# Mutating an antibody against ribosomal protein uS17

The target is bacterial small ribosomal subunit protein uS17: MTEATEVNVTESTAPAPKEKSVQKRRRGYVVSDKMDKTIVVEVEDRKSHSLYGKIVRSTKRVKAHDEDNTAGVGDLVLIEETRPLSKDKHFRLVEIVEKAR

The starting antibody Fv, numbered sequentially along its heavy (H:) and light (L:) chains: VH: DVQLQESGPSLVKPSQTLSLTCSVTGDSITDDFWSWIRKFPGNRLEYMGYVDFDGDTEYNPSLKSRISITRDTSKNQYYLDLNSVTTEDTATYYCANGSMEYWGQGTLVTVSA VL: DIVLTQSPATLSVTPGNSVSLSCRASQSVRNALHWYQQKSHESPRLLIKYASILLSGIPSRFSGSGSGTDFTLSINSVETEDFGMYFCQQTLSSPYTFGGGTKLEIK

Structure prediction before any mutation:
Amino acid sequence: MTEATEVNVTESTAPAPKEKSVQKRRRGYVVSDKMDKTIVVEVEDRKSHSLYGKIVRSTKRVKAHDEDNTAGVGDLVLIEETRPLSKDKHFRLVEIVEKAR
Amino acid sequence: DVQLQESGPSLVKPSQTLSLTCSVTGDSITDDFWSWIRKFPGNRLEYMGYVDFDGDTEYNPSLKSRISITRDTSKNQYYLDLNSVTTEDTATYYCANGSMEYWGQGTLVTVSA
Amino acid sequence: DIVLTQSPATLSVTPGNSVSLSCRASQSVRNALHWYQQKSHESPRLLIKYASILLSGIPSRFSGSGSGTDFTLSINSVETEDFGMYFCQQTLSSPYTFGGGTKLEIK
Repeated sequence: MTEATEVNVTESTAPAPKEKSVQKRRRGYVVSDKMDKTIVVEVEDRKSHSLYGKIVRSTKRVKAHDEDNTAGVGDLVLIEETRPLSKDKHFRLVEIVEKAR
Repeated sequence: DVQLQESGPSLVKPSQTLSLTCSVTGDSITDDFWSWIRKFPGNRLEYMGYVDFDGDTEYNPSLKSRISITRDTSKNQYYLDLNSVTTEDTATYYCANGSMEYWGQGTLVTVSA
Repeated sequence: DIVLTQSPATLSVTPGNSVSLSCRASQSVRNALHWYQQKSHESPRLLIKYASILLSGIPSRFSGSGSGTDFTLSINSVETEDFGMYFCQQTLSSPYTFGGGTKLEIK
């Protein structure tokens, strides 16, 4: 880690995290909150595969870290790519954009 | 482009096991949840269960003692086994992905002596 | 099990008119309610997810609303290709139950 202090305008020499990796964000709906500190979020992937030059939309599920278990099924959330937090968990919850009622 | 296709017998005798295969192309079976749904005569739909991207399953409690959903990641296929069938299990069986955006074409399975 | 009750069972409409289809849940499903269309001899087609999010490729004359226990699928200016069965489904808690369906037919 090192370096989170670095997202500042002044970059340093430490193995600084590139802002691109911190800024890779996705929005989607929570489809499962059954695991402790982990949610499954369904995100749209609009540029993952193109046949004949056309953009193909598909929906994919990813695991995201929810440290405080705050998100529930149906919530619209913003998640951000991080360093791996476990084998298959490369995202973290940034905020709940819209709480399901 | 994700495509799903069911395959298996169209006729099964009572008390036997109904076994179906869903073949998936255009996506790795390890990257999503995968479901089985059936439609009875009379337009009633029933969600049967799913296997998640870790290989864990969740089943409709009404089927829990008879159902098994498994997968073979090397063949990119997942399976339905329904034990001890009766004529009440006659239905069109569908496979679908977790978001339910992609469905197989469905296969009619008739349970009859 | 959460029971979804759809009404009416059959809805006859002249093309060009608008309709609303109802789905009511026996307990709150928050926004985890989805709408499907199924035409004869076809697989179900997901139209709307999470009560109001229209899927890509679905005509904009379709819309969904509601939360909790009372949900509506609306079709503005029905076209002849819209007739068929419509089902709601909840995914708040397992088992992920479906409604009994509404048949939309051309008057």

All structures and binding outcomes here are computed predictions, untested by experiment.

## 1. What happens with L:R30K?

In CDR-L1, L:R30 lies against A100 and R101 at the target's C-terminus. With lysine there, predicted affinity increases, and this mutant becomes the incumbent, the best design so far. Lysine keeps the same charge and neighbors, so the contacts leave the gain unexplained.

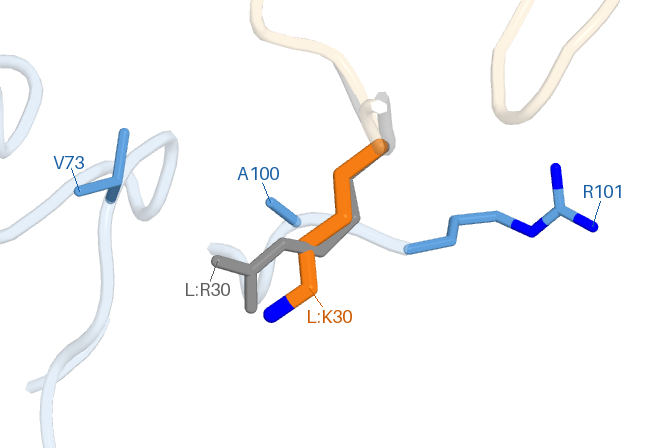
L:R30K near V73, A100 and R101, with the old side chain gray, the new orange and target residues blue. Dashes in these pictures mark polar contacts in a single prediction; the text follows the consensus of the predictions, so the two can differ.

## 2. How does H:Y50E/H:G98Y fare?

H:Y50 in CDR-H2 grazes the target's K34, while H:G98 in CDR-H3 hydrogen-bonds to R61 through its backbone. The mutant is predicted to bind far more weakly and has no reliable docked structure. Losing one aromatic ring or making room for another could be responsible.

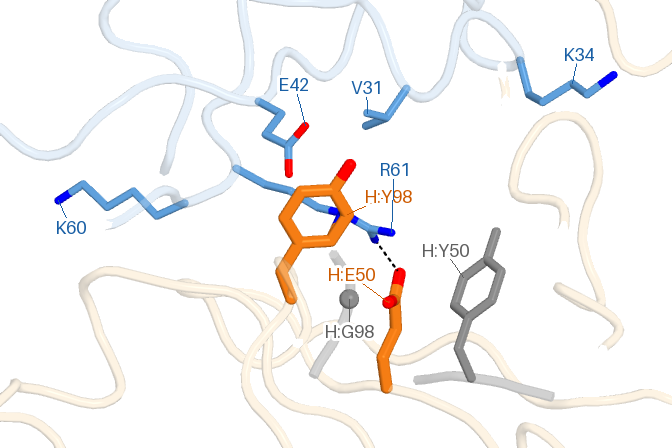
H:Y50E/H:G98Y with target K34, E42 and R61.

## 3. What does H:S99G do?

H:S99 in CDR-H3 only brushes E42, T59 and R61. Yet predicted affinity decreases sharply, and the antibody cannot be placed with confidence. A second consecutive glycine may make the loop too flexible.

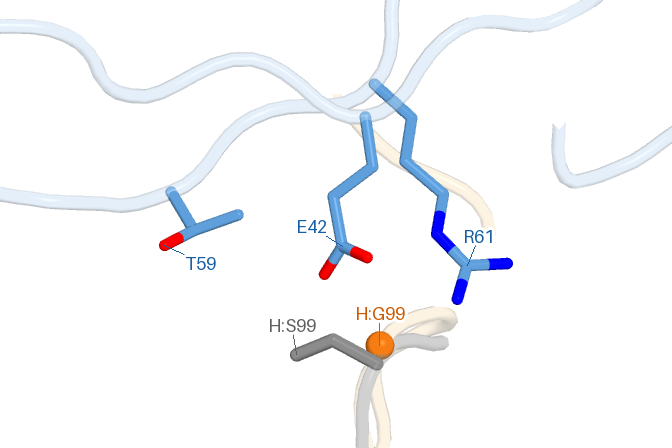
H:S99G with target E42, T59 and R61.

## 4. What comes of H:E101L/L:K30I?

H:E101 in CDR-H3 hydrogen-bonds to T59, and L:K30 rests on A100 and R101. The pair is predicted to destabilize the complex greatly, leaving its geometry uncertain. Leucine's side chain cannot form that hydrogen bond, a plausible cost, though isoleucine may contribute.

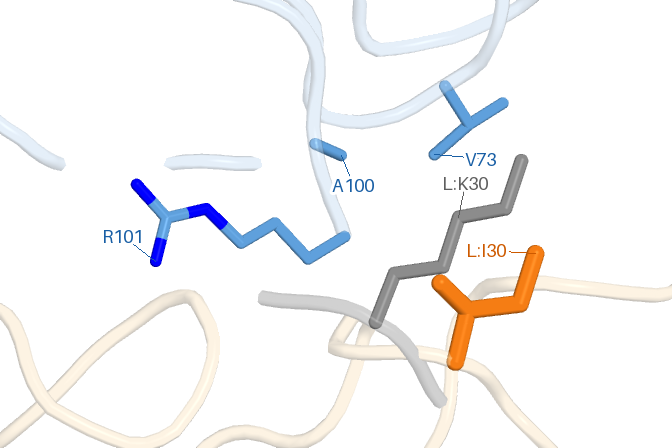
L:K30I with target V73, A100 and R101.

## 5. How does L:A32P/L:Y50W compare?

L:A32 in CDR-L1 just reaches V73, and L:Y50 in CDR-L2 lies against Y29 and G74. This mutant is predicted to bind more tightly and becomes the incumbent.

Proline packs against V73, while tryptophan keeps the tyrosine's partners and adds V31. Elsewhere, H:E101 and H:Y102 settle against S58, and H:E101 gains a hydrogen bond to the T59 backbone. Fuller coverage of the hydrophobic patch probably helps, though the credit cannot be divided between the mutations.

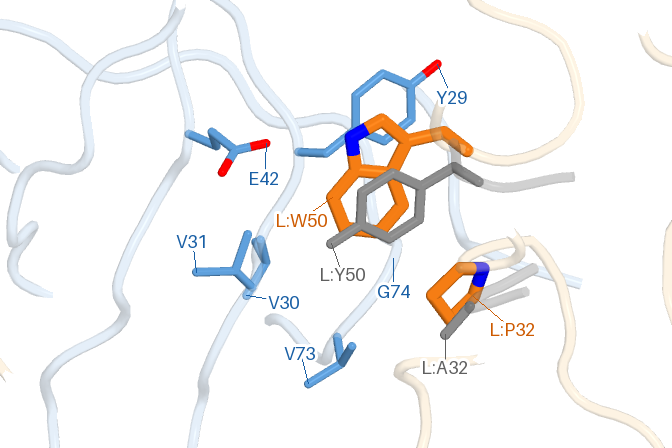
L:A32P/L:Y50W with target Y29, V31, V73 and G74.

## 6. What about L:K49R/L:W50M?

The framework residue L:K49 forms a salt bridge with E42, and L:W50 covers Y29, V31 and G74. Predicted affinity decreases steeply, with no dependable binding mode. Flexible methionine may be a poor substitute for a flat ring, and arginine may fit badly despite keeping the charge.

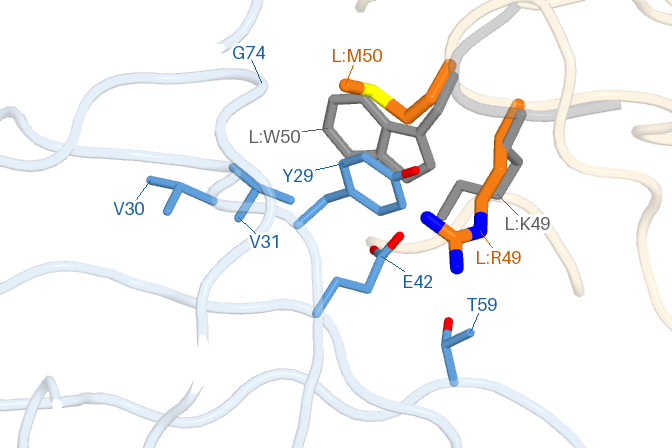
L:K49R/L:W50M overlaid on the incumbent's pose, with target Y29, V31 and E42.

## 7. Does H:D32Q/L:K30A change binding?

H:D32 in CDR-H1 sits at the edge of R61, and L:K30 meets A100 and R101. The mutant is predicted to bind more weakly. Glutamine skims K60 and R61, and alanine keeps the lysine's neighbors. Losing a negative charge near R61 could matter, as could shortening L:K30.

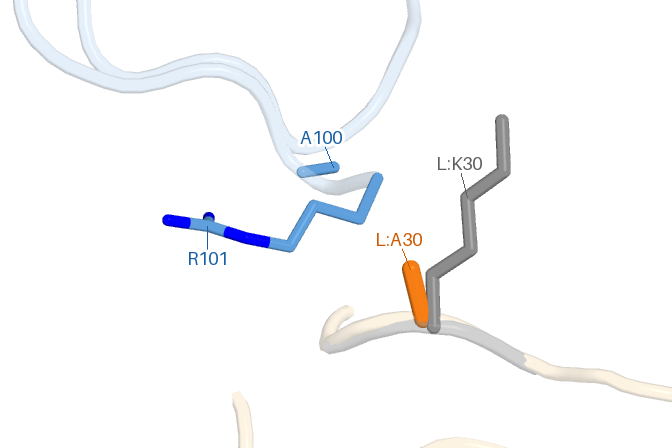
L:K30A with target A100 and R101.

## 8. What is the effect of H:F33D?

The H:F33 ring in CDR-H1 lies against V40 and R61. Aspartate here is predicted to destabilize the complex. It forms a salt bridge with R61 but loses the packing, which suggests that covering valine and arginine with a ring is worth more than an exposed charge pair.

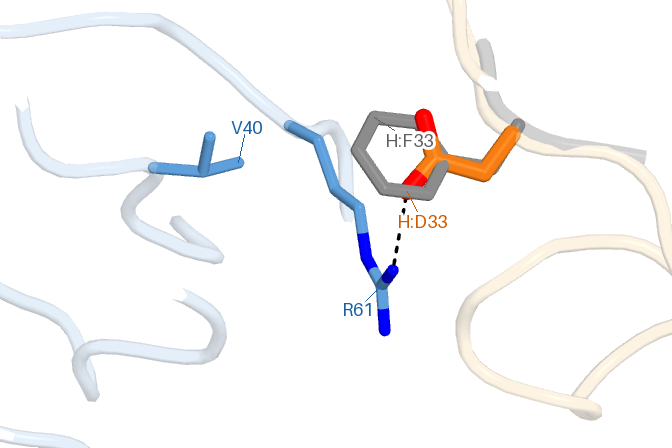
H:F33D with target V40 and R61.

## 9. Where does H:E58D/H:E101Y lead?

H:E58 in CDR-H2 pairs with K34. H:E101 packs against S58 and T59 and hydrogen-bonds to T59, including its backbone. Predicted affinity decreases. Aspartate preserves the K34 salt bridge, but tyrosine merely grazes R57, so the lost T59 bonds are the likelier cause.

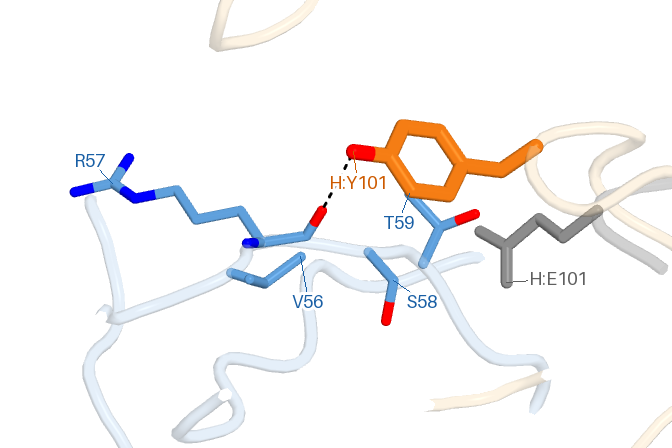
H:E101Y with target R57, S58 and T59.

## 10. How does H:G98Y/H:S99L turn out?

H:G98 makes its backbone bond to R61, and H:S99 lightly touches E42, T59 and R61. The mutant is predicted to bind more weakly.

Tyrosine packs against V31 and bonds to its backbone, while leucine makes only glancing contacts. H:D32 and H:E101 gain salt bridges to R61, but H:F33 loses its packing there, and H:E101 loses S58 and the T59 backbone bond. The added bulk seems to displace contacts more valuable than those it creates.

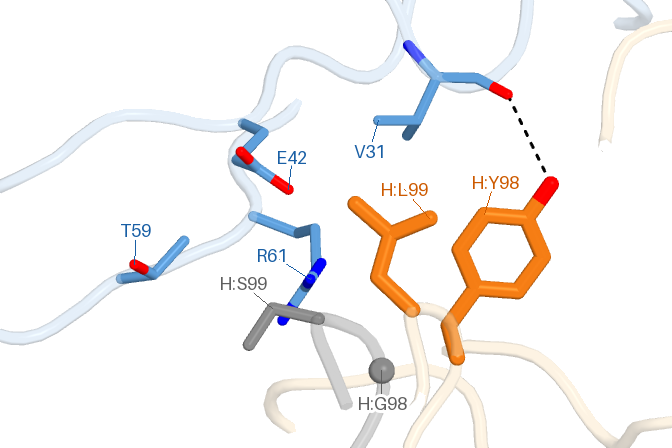
H:G98Y/H:S99L with target V31, E42, T59 and R61.

## 11. What follows from H:E101R/H:Y102W?

Both CDR-H3 residues rest against S58, and H:E101 also bonds to T59. A large decrease in affinity is predicted, and no convincing complex emerges. Reversing the charge beside a strand carrying R57 and R61 is probably unfavorable, although the larger tryptophan could also interfere.

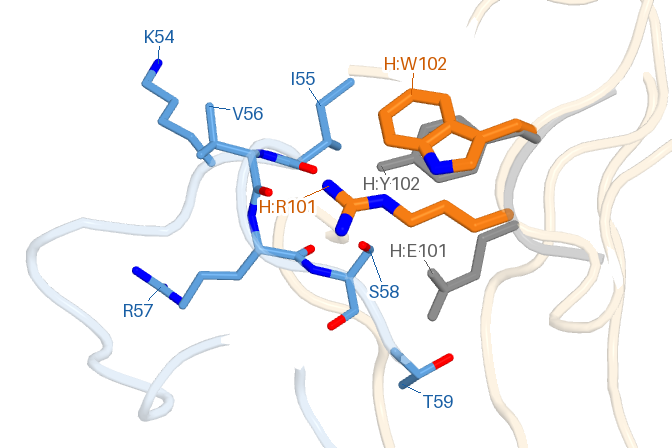
H:E101R/H:Y102W overlaid on the incumbent's pose, with target R57, S58 and T59.

## 12. What does L:N31A/L:W50Y do?

L:N31 in CDR-L1 hydrogen-bonds to the G74 backbone and packs against G74 and A100, while L:W50 spans Y29, V31 and G74. The pair is predicted to destabilize the complex.

The antibody shifts: both new residues meet Y29, and tyrosine hydrogen-bonds to E42. New contacts form with S32 and G74, but the L:K49 salt bridge and the packing against S58 disappear. The old residues may together have held the light chain in register.

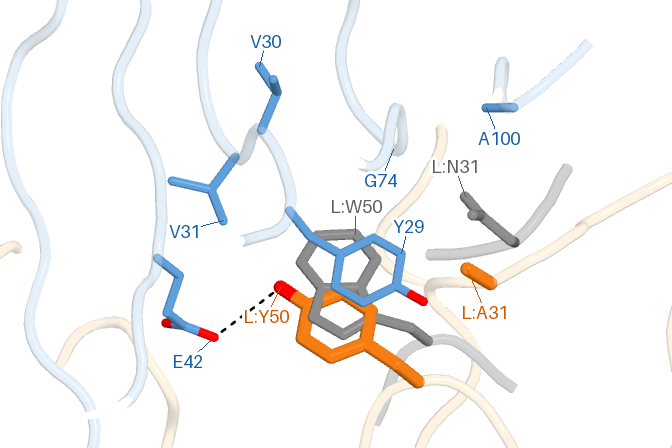
L:N31A/L:W50Y with target Y29, E42 and G74.

## 13. How does H:D54Y/L:W50A fare?

H:D54 in CDR-H2 forms a salt bridge with K63 but sits near the like-charged D88, and L:W50 covers the Y29 patch. This mutant is predicted to bind much more weakly, with no trustworthy orientation. Any relief of repulsion is presumably outweighed by losing both the salt bridge and the ring.

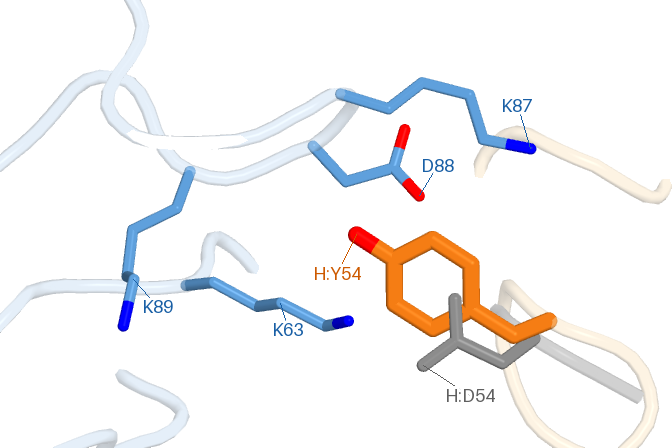
H:D54Y overlaid on the incumbent's pose, with target K63 and D88.

## 14. What happens with L:K30R/L:W50Y?

These mutations restore the starting residues where L:K30 meets A100 and R101 and L:W50 meets Y29, V31 and G74. Predicted affinity decreases greatly.

Arginine keeps those neighbors and adds a bond to the V73 backbone, but tyrosine packs only against Y29. H:E101 again loses S58 and its T59 backbone bond. Tryptophan may therefore help seat the heavy chain too, though it never changes alone.

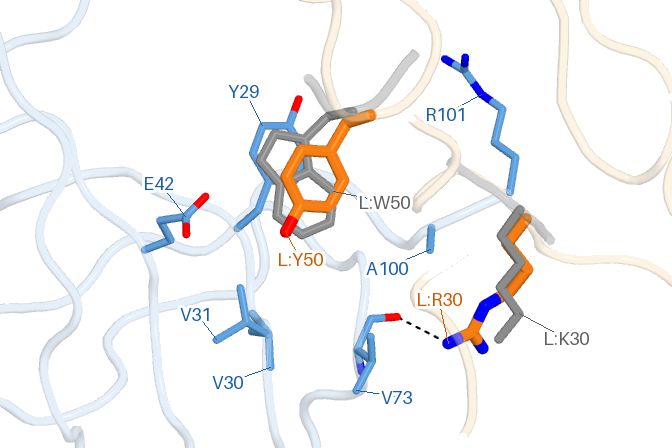
L:K30R/L:W50Y with target Y29, V31, V73 and R101.

## 15. How does L:P32V/L:I53V compare?

L:P32 rests against V73, and L:I53 in CDR-L2 against Y29. The pair is predicted to stabilize the complex and is carried into a new incumbent. Each valine keeps its predecessor's partner, so the contacts offer no clear reason. A snugger fit or a less constrained CDR-L1 is possible.

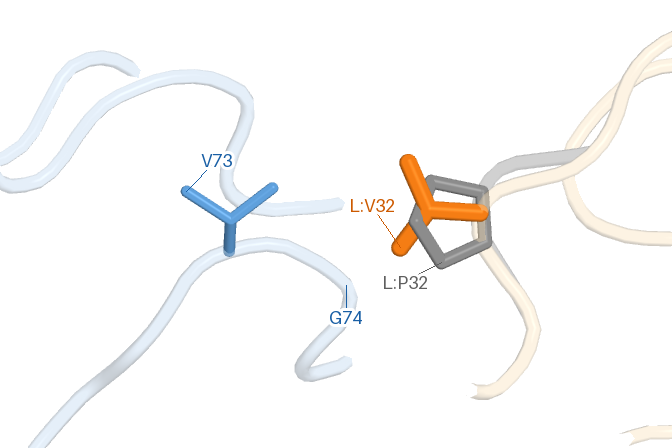
L:P32V with target V73 and G74.

## 16. What is the effect of H:D31L/H:Y50F?

H:D31 in CDR-H1 grazes R61, and H:Y50 hydrogen-bonds to K34. Predicted affinity is essentially unchanged, and the incumbent stays. Leucine still just reaches R61, while phenylalanine makes no consistent contact. The hydroxyl's bond appears dispensable, unless the two effects cancel.

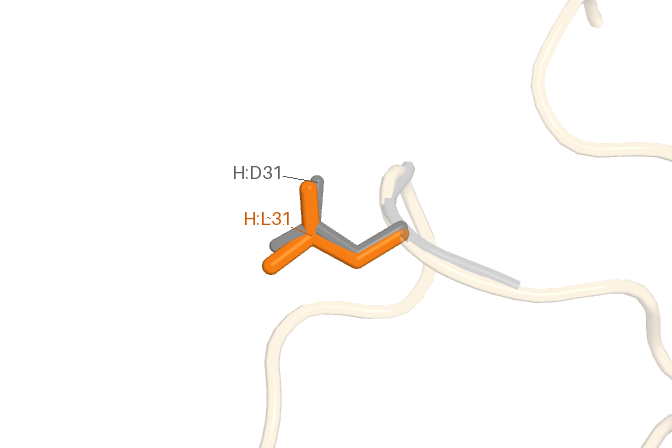
H:D31L, with no target residue close enough to draw.

## 17. What comes of H:F33M/L:W50Q?

H:F33 packs against V40 and R61, and L:W50 against Y29, V31 and G74. The mutant is predicted to destabilize the complex severely, and its placement becomes uncertain. Each chain gives up an aromatic ring, and flexible side chains probably cannot supply the same broad surfaces.

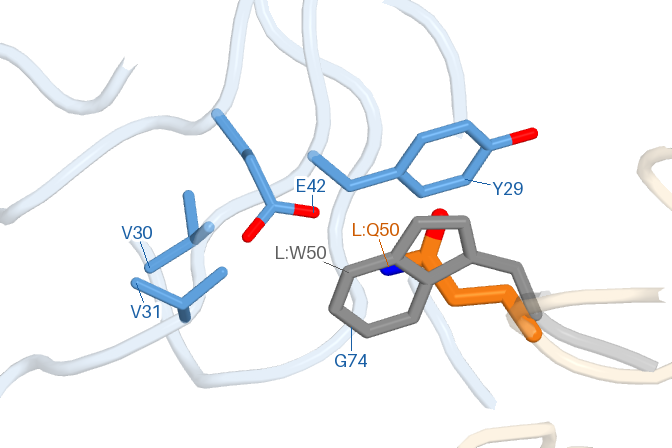
L:W50Q overlaid on the incumbent's pose, with target Y29, V31 and G74.

## Which design is best overall?

Mutant 15 is predicted to bind far more tightly than the start, with a confidently modelled interface. It carries L:R30K/L:A32V/L:Y50W/L:I53V and an unchanged heavy chain.

Its sequence: VH: DVQLQESGPSLVKPSQTLSLTCSVTGDSITDDFWSWIRKFPGNRLEYMGYVDFDGDTEYNPSLKSRISITRDTSKNQYYLDLNSVTTEDTATYYCANGSMEYWGQGTLVTVSA VL: DIVLTQSPATLSVTPGNSVSLSCRASQSVKNVLHWYQQKSHESPRLLIKWASVLLSGIPSRFSGSGSGTDFTLSINSVETEDFGMYFCQQTLSSPYTFGGGTKLEIK

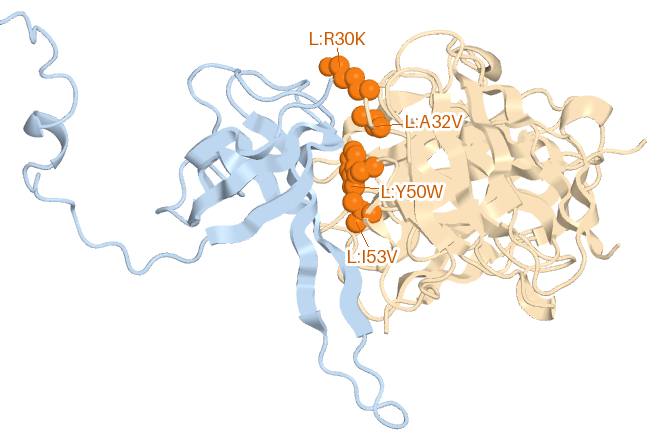
The final complex, with the target pale blue, the binder pale orange and the mutated side chains as orange spheres.

## What does uS17 want from a binder?

The predictions favor hydrophobic coverage of Y29, V31, V73 and G74: tryptophan at L:50, compact valines at L:32 and L:53, and leucine at L:92 against V73. Lysine is preferred to arginine at L:30, beside the C-terminus. On the heavy chain, they favor an aromatic H:F33 over V40 and R61, joined by the untested H:F53.

Around these patches, the best model uses glutamate at H:101 to bond to T59, asparagine at L:31 for the G74 backbone, and salt bridges from L:K49 to E42, H:D54 to K63 and H:E58 to K34. Mutations at these positions all came in pairs, so their individual worth is uncertain.

The predictions argue against shrinking L:W50, replacing H:E101, trading the H:F33 ring for a charge, putting glycine at H:99 or crowding H:98 and H:99 with bulky side chains. A new salt bridge or hydrogen bond is no assurance of higher predicted affinity when existing packing is lost.